# Side-chain swaps in a minibinder against LptE

The target is the LPS-assembly lipoprotein LptE from Gallaecimonas.

Target sequence: MRWLLLSLTLLASGCGFHLKGSYEMPQAYKQVNLTSFDHYARITKLVSQSLTVSGVALGQGPEVHIVSDRLDRQTLSLFSTGQVAEYELVYTLNWQLILPEQEPEQHVIEVRRDYQDDPARTLAKDRERDLLLEEMRKEAADRLVRQLAQG

Starting binder sequence: MSAEELKREMERQQRIIERLQRRLFELYQSPNATEEMIDETIEKLQEAWAIYYRLQGEYEKLLAQ

Co-folded model of the target and the binder:
Amino acid sequence: MRWLLLSLTLLASGCGFHLKGSYEMPQAYKQVNLTSFDHYARITKLVSQSLTVSGVALGQGPEVHIVSDRLDRQTLSLFSTGQVAEYELVYTLNWQLILPEQEPEQHVIEVRRDYQDDPARTLAKDRERDLLLEEMRKEAADRLVRQLAQG
Amino acid sequence: MSAEELKREMERQQRIIERLQRRLFELYQSPNATEEMIDETIEKLQEAWAIYYRLQGEYEKLLAQ
């Protein structure tokens, strides 16, 4: 009984506690200068958080510039009444990697989600859409950091 | 600082970072976690990473002498 508990503890603790961020980010991008079209935009905060979680210090270094973001909506289907039944939401994040004496590298991230509309529950669907947009922003921020890590 | 002192301080920061990473993982799994709790943990983690990389740079500079 007791050595089984000790063995399980050792196995569980051995897998998940190394310093992951320090080993996965290229040396050049362990510190970056994060800039944005709007320092207070939600996407700016989420990119800052995603960089931090990934072991990137914010300060001096290559410039990561958030150029813009937007949410577009496209109709996917209609009810037999002609009312819109489904939309596609397309969140677009434009960012640049700026290195000294080089042209900016342009990057575009698109996150797509479908959602089902319900005309009978407009307030509930509005809140649902806001939560979905937040999830799309988080995914875009995570993709930015993964693109930076790949080089 | 000496190479030994730098190495010990880096190891201290590594343990702080690992605790903060575990805390953040726990907060993301908790239904009771607030955005303020997450923000505070992220801020501390940003500070710890900045300290760690500064120490690492000093250590590497010392070894290059």

All structures and binding effects described here are predicted by computation, and none has been measured at the bench.

1. The first mutant carries W49R, in the binder's second helix. Trp49 rests against target Leu19, Gly21, Ser22 and Gly55, and hydrogen-bonds to the backbone of target Thr52. The swap is predicted to weaken binding greatly, so the starting design remains the running best. The mutant cannot be placed reliably on the target. Arginine can also donate hydrogen bonds, but probably cannot replace the broad, rigid indole ring.

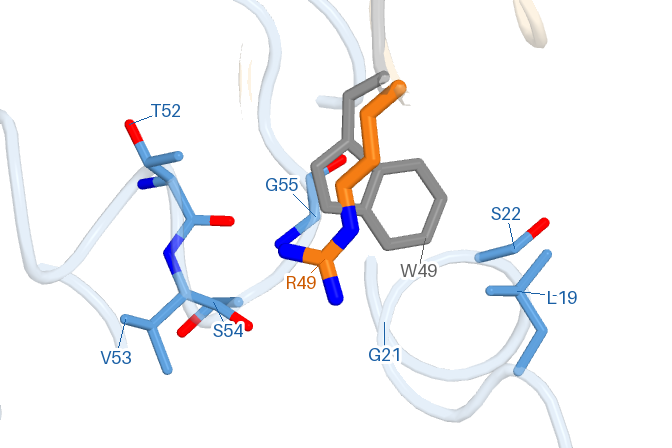
W49R overlaid on the earlier pose, with the old side chain gray, the new one orange, and target residues including Leu19, Thr52 and Gly55 blue. Here and below, any dashes link polar atoms that lie close in one sampled model; the discussion ignores those that don't recur across predictions.

2. Y53Q changes a binder tyrosine that touches target Lys30, Gly55 and Ala57 and hydrogen-bonds to the Gly55 backbone. The mutant ranks far worse than the running best and is dropped. No dependable bound structure emerges. Glutamine is polar but shorter, and likely cannot reproduce the combination of ring packing and a well-placed hydroxyl.

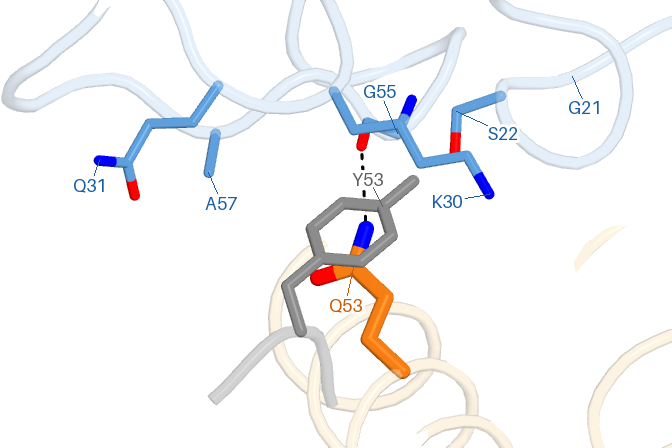
Y53Q beside target residues including Lys30, Gly55 and Ala57.

3. Binder Ile42 lies against Gln49 and Thr52 on a target helix, and I42D makes it an aspartate. The result is a large predicted loss, and the swap is discarded. The mutant's position on the target is uncertain. A plausible reason is that a carboxylate pays heavily to shed water at a spot suited to nonpolar packing.

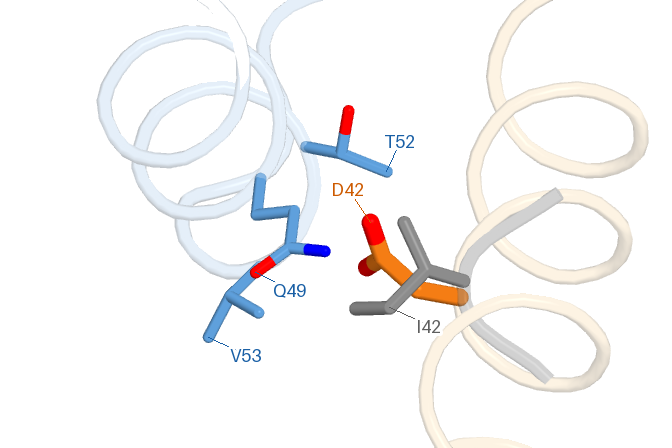
I42D overlaid on the earlier pose, near target Gln49, Thr52 and Val53.

4. I42F replaces the same isoleucine, next to target Gln49 and Thr52, with phenylalanine. This mutant ranks better and becomes the running best. Phe42 keeps those neighbors and also reaches target Val53, while binder Gln46 gains contact with target Ala57 and a hydrogen bond to the backbone of target Leu58. The larger ring seems to cover the target helix more fully, and may help seat nearby residues.

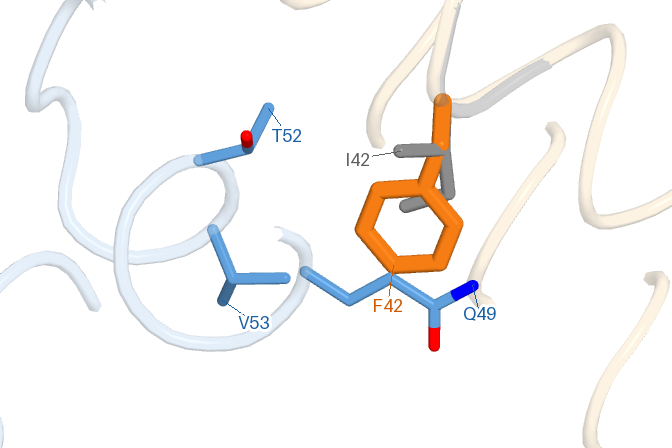
I42F with target Gln49, Thr52 and Val53, the old binder overlaid on the new pose.

5. L45A puts alanine in place of binder Leu45, which leans on target Thr52. Binding is predicted to weaken sharply, so leucine stays. There is no trustworthy arrangement to inspect, but alanine's methyl group probably leaves a gap where leucine fits snugly against the threonine.

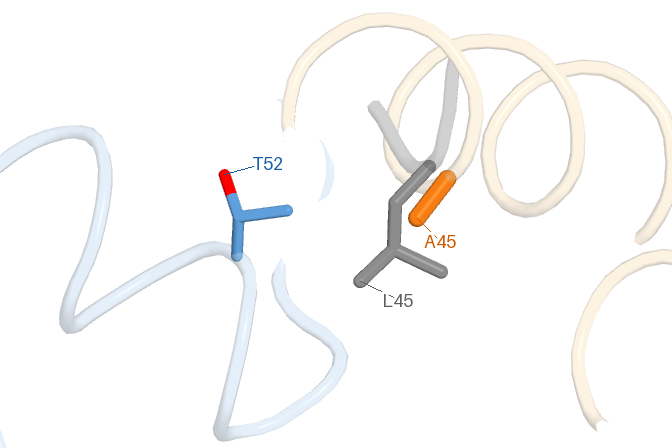
L45A overlaid on the earlier pose, beside target Thr52.

6. In the running best, binder Trp49 touches target Leu19 and Gly55 and bonds to the backbone of target Thr52. W49S turns it into serine. The mutant ranks far worse and is set aside, with its binding mode unresolved. Serine presumably lacks both the surface and the reach of tryptophan. Together with the arginine result, this suggests that the ring itself matters.

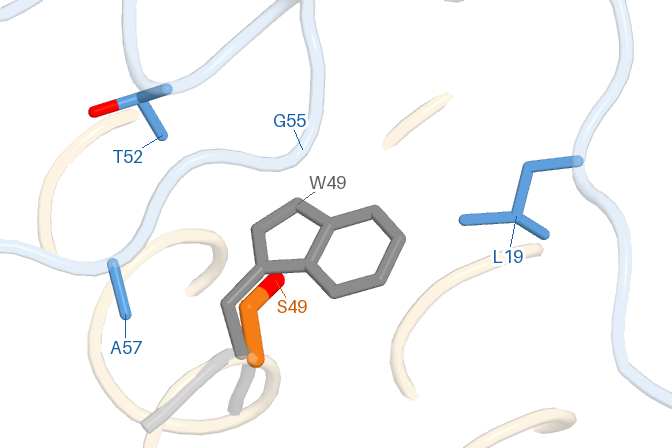
W49S overlaid on the earlier pose, among target Leu19, Thr52, Gly55 and Ala57.

7. Y53R exchanges binder Tyr53, still against target Lys30 and Ala57 and bonded to the Gly55 backbone, for arginine. A large predicted loss follows, and tyrosine is retained. The prediction settles on no convincing complex. Repulsion from target Lys30 could contribute, but neutral glutamine also fares badly, so losing the phenol ring is the simpler shared explanation.

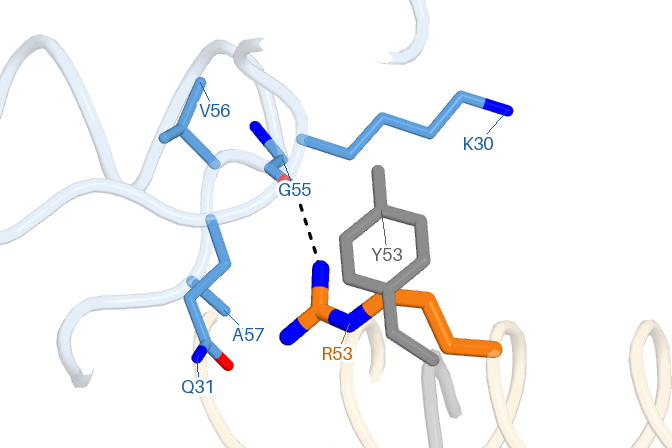
Y53R near target Lys30, Gln31, Gly55, Val56 and Ala57.

8. The next swap is Q46K. Binder Gln46 sits among target Thr52, Ala57 and Leu58, hydrogen-bonding to Thr52 and the Leu58 backbone. The mutant ranks far worse, leaving the running best unchanged. Its contacts cannot be read with confidence. Glutamine's amide both donates and accepts hydrogen bonds, whereas lysine only donates and brings a charge that may be hard to bury here.

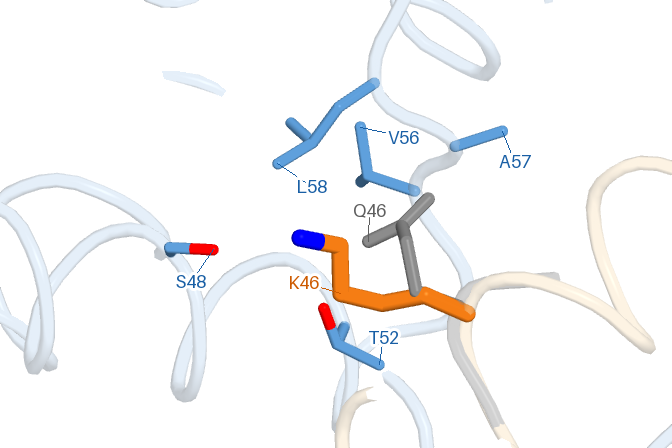
Q46K overlaid on the earlier pose, with target residues including Thr52, Ala57 and Leu58.

9. Binder Glu35 forms salt bridges with target Arg42 and Lys45, and E35A substitutes alanine. The swap is predicted to weaken binding, though less severely than the earlier losses, and is not kept. Ala35 makes no lasting contact, and binder Gln46 loses its bond to the backbone of target Leu58. The charge pairing appears to steady an interface that can still form without it.

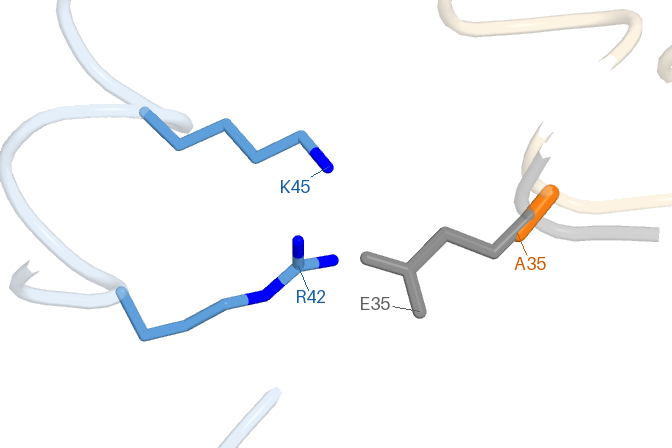
E35A opposite target Arg42 and Lys45.

10. I17V falls in the binder's first helix, where Ile17 touches target Leu19. This mutant ranks far worse, so isoleucine remains. No reliable docking is found. Valine is only one carbon smaller, and the lost bulk might affect packing against the target or within the binder, but the contacts do not explain so large an effect.

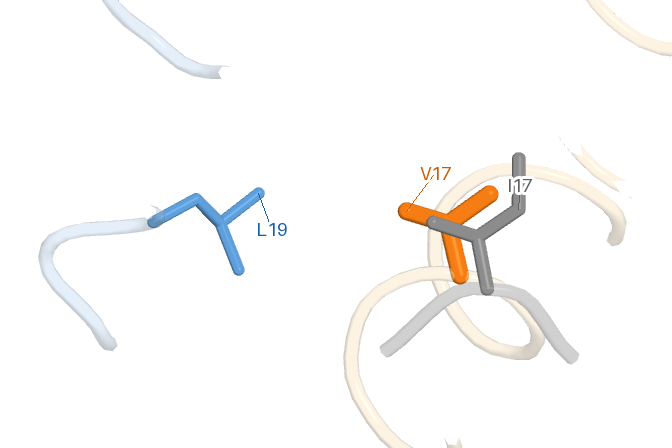
I17V next to target Leu19.

11. L45Q returns to the binder leucine resting on target Thr52 and makes it glutamine. The predicted loss is large, and the swap is rejected. The bound geometry is again unclear. Glutamine has roughly leucine's bulk, so filling space seems insufficient, and leucine's nonpolar, branched shape probably matters too.

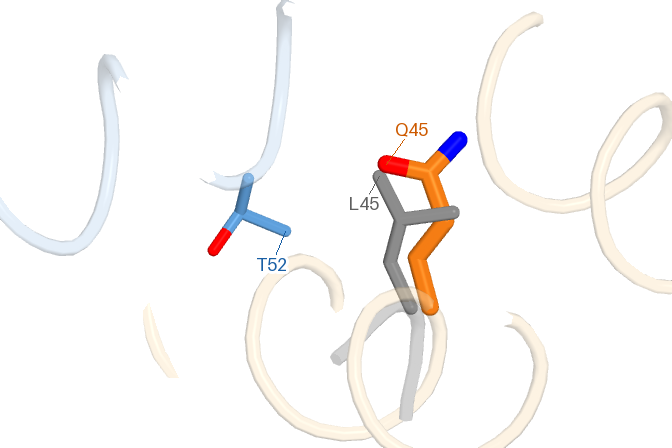
L45Q overlaid on the earlier pose, against target Thr52.

12. Y52K places lysine at binder Tyr52, which contacts target Phe17 in the running best. The swap is predicted to strengthen binding and is carried forward alongside I42F. Lys52 has no persistent partner on the target, and binder Ile17 and Trp49 both lose contact with target Leu19. These changes do not account for the gain, although they suggest that touching this stretch of the target is dispensable.

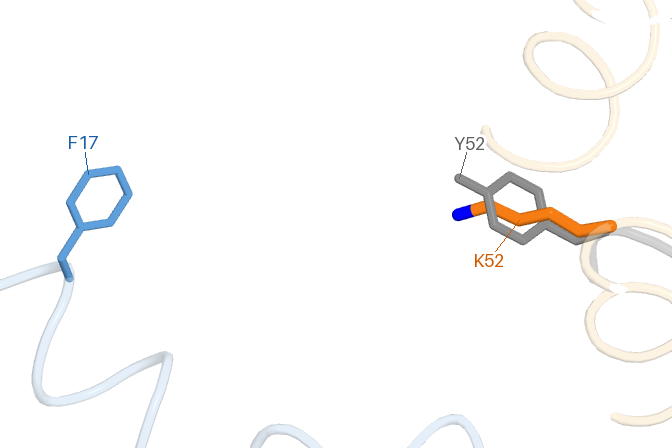
Y52K shown with target Phe17.

13. F42I restores the starting isoleucine, now with Lys52 present, where binder Phe42 covers target Gln49, Thr52 and Val53. The mutant ranks far worse, and phenylalanine stays. Ile42 does not reach Val53, and the binder shifts so that its Leu24 and Tyr28 meet that residue instead. Binder Trp49 trades its backbone hydrogen bond with target Thr52 for simple packing, while binder Gln46 and Tyr53 let go of target Ala57 and Lys30, respectively. The phenyl ring likely helps hold the whole helix in register.

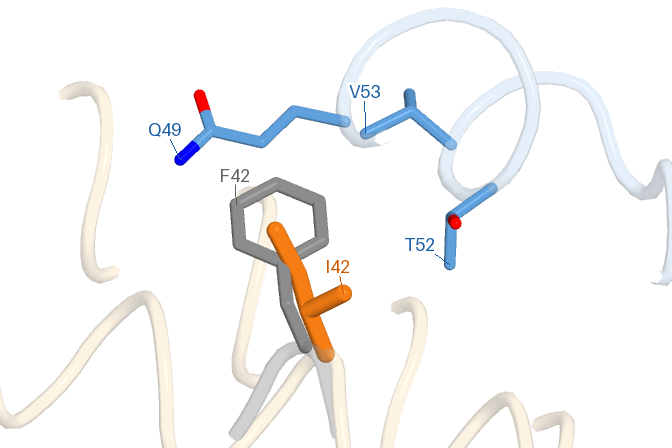
F42I facing target Gln49, Thr52 and Val53.

14. E35Y puts tyrosine where binder Glu35 pairs with target Arg42 and Lys45. Predicted binding weakens greatly, so glutamate is kept. Tyr35 lies against Arg42, but the salt bridges are gone. As with alanine, the missing negative charge is the likely cost, and ring packing does not appear to repay it.

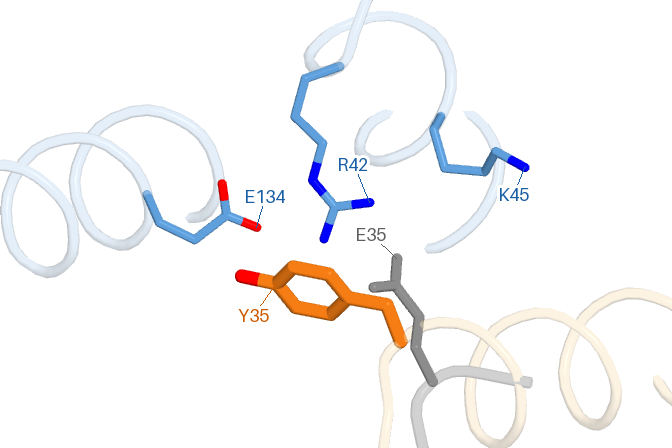
E35Y with target Arg42, Lys45 and Glu134.

15. With L45Y, the binder leucine beside target Thr52 becomes tyrosine. The mutant ranks far worse than the running best and goes no further. It has no well-defined placement, though the ring may simply be too bulky. Smaller, more polar and larger replacements all lose here, which points to a close fit for leucine.

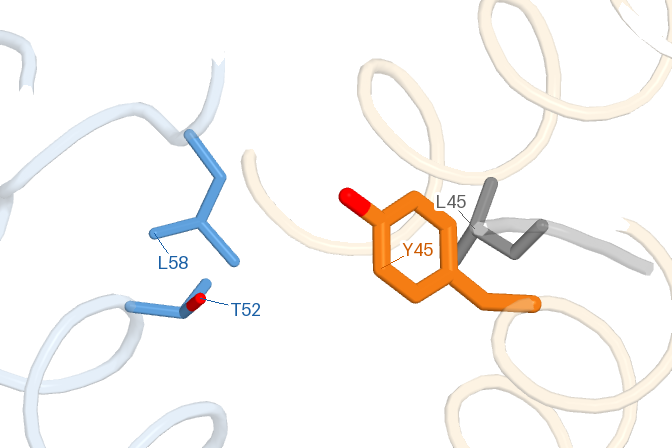
L45Y near target Thr52 and Leu58.

16. Binder Ala50 only grazes target Ala57, and A50Q replaces it with glutamine. The swap brings a large predicted gain, and the mutant becomes the running best. Gln50 hydrogen-bonds to the backbone of target Leu58. The longer side chain probably spans a gap that alanine cannot, reinforcing the hold of binder Gln46 on the same loop.

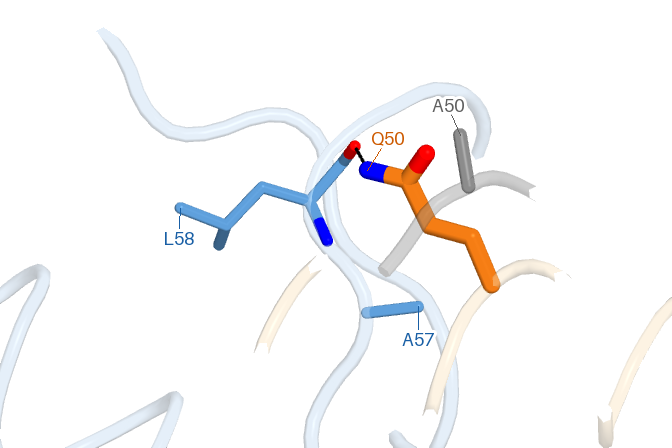
A50Q alongside target Ala57 and Leu58.

The best design overall combines I42F, A50Q and Y52K. It ranks far better than the start, and its interface is predicted with confidence.

Final binder sequence: MSAEELKREMERQQRIIERLQRRLFELYQSPNATEEMIDETFEKLQEAWQIKYRLQGEYEKLLAQ

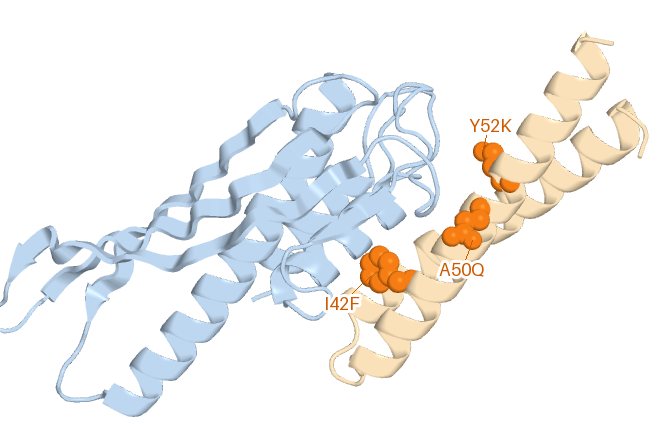
The whole final complex, with the target pale blue, the binder pale orange, and the side chains from I42F, A50Q and Y52K as orange spheres.

The predictions favor a binder whose second helix spans a target helix and the adjoining loop. Along the target helix, they favor an acidic side chain at binder position 35, facing target Arg42 and Lys45. Binder Asp39 also pairs with Lys45, though no mutant tests it. Binder position 42 does best with phenylalanine, which reaches target Val53, and position 45 with leucine against target Thr52.

Toward the loop, the favored side chains hydrogen-bond to the target's backbone. Binder Gln46 engages target Val56 and Leu58, and binder Gln50 also reaches Leu58. Binder Trp49 and Tyr53 combine aromatic packing with bonds to the backbone of target Thr52 and Gly55, respectively. Away from the final contacts, the binder ranks better with lysine than tyrosine at position 52, and with isoleucine than valine at 17, for reasons that remain unclear.

On the binder, the predictions argue against replacing the rings at 49 and 53, placing aspartate at 42 or lysine at 46, shrinking Phe42, changing the size or polarity of Leu45, and removing the charge of Glu35.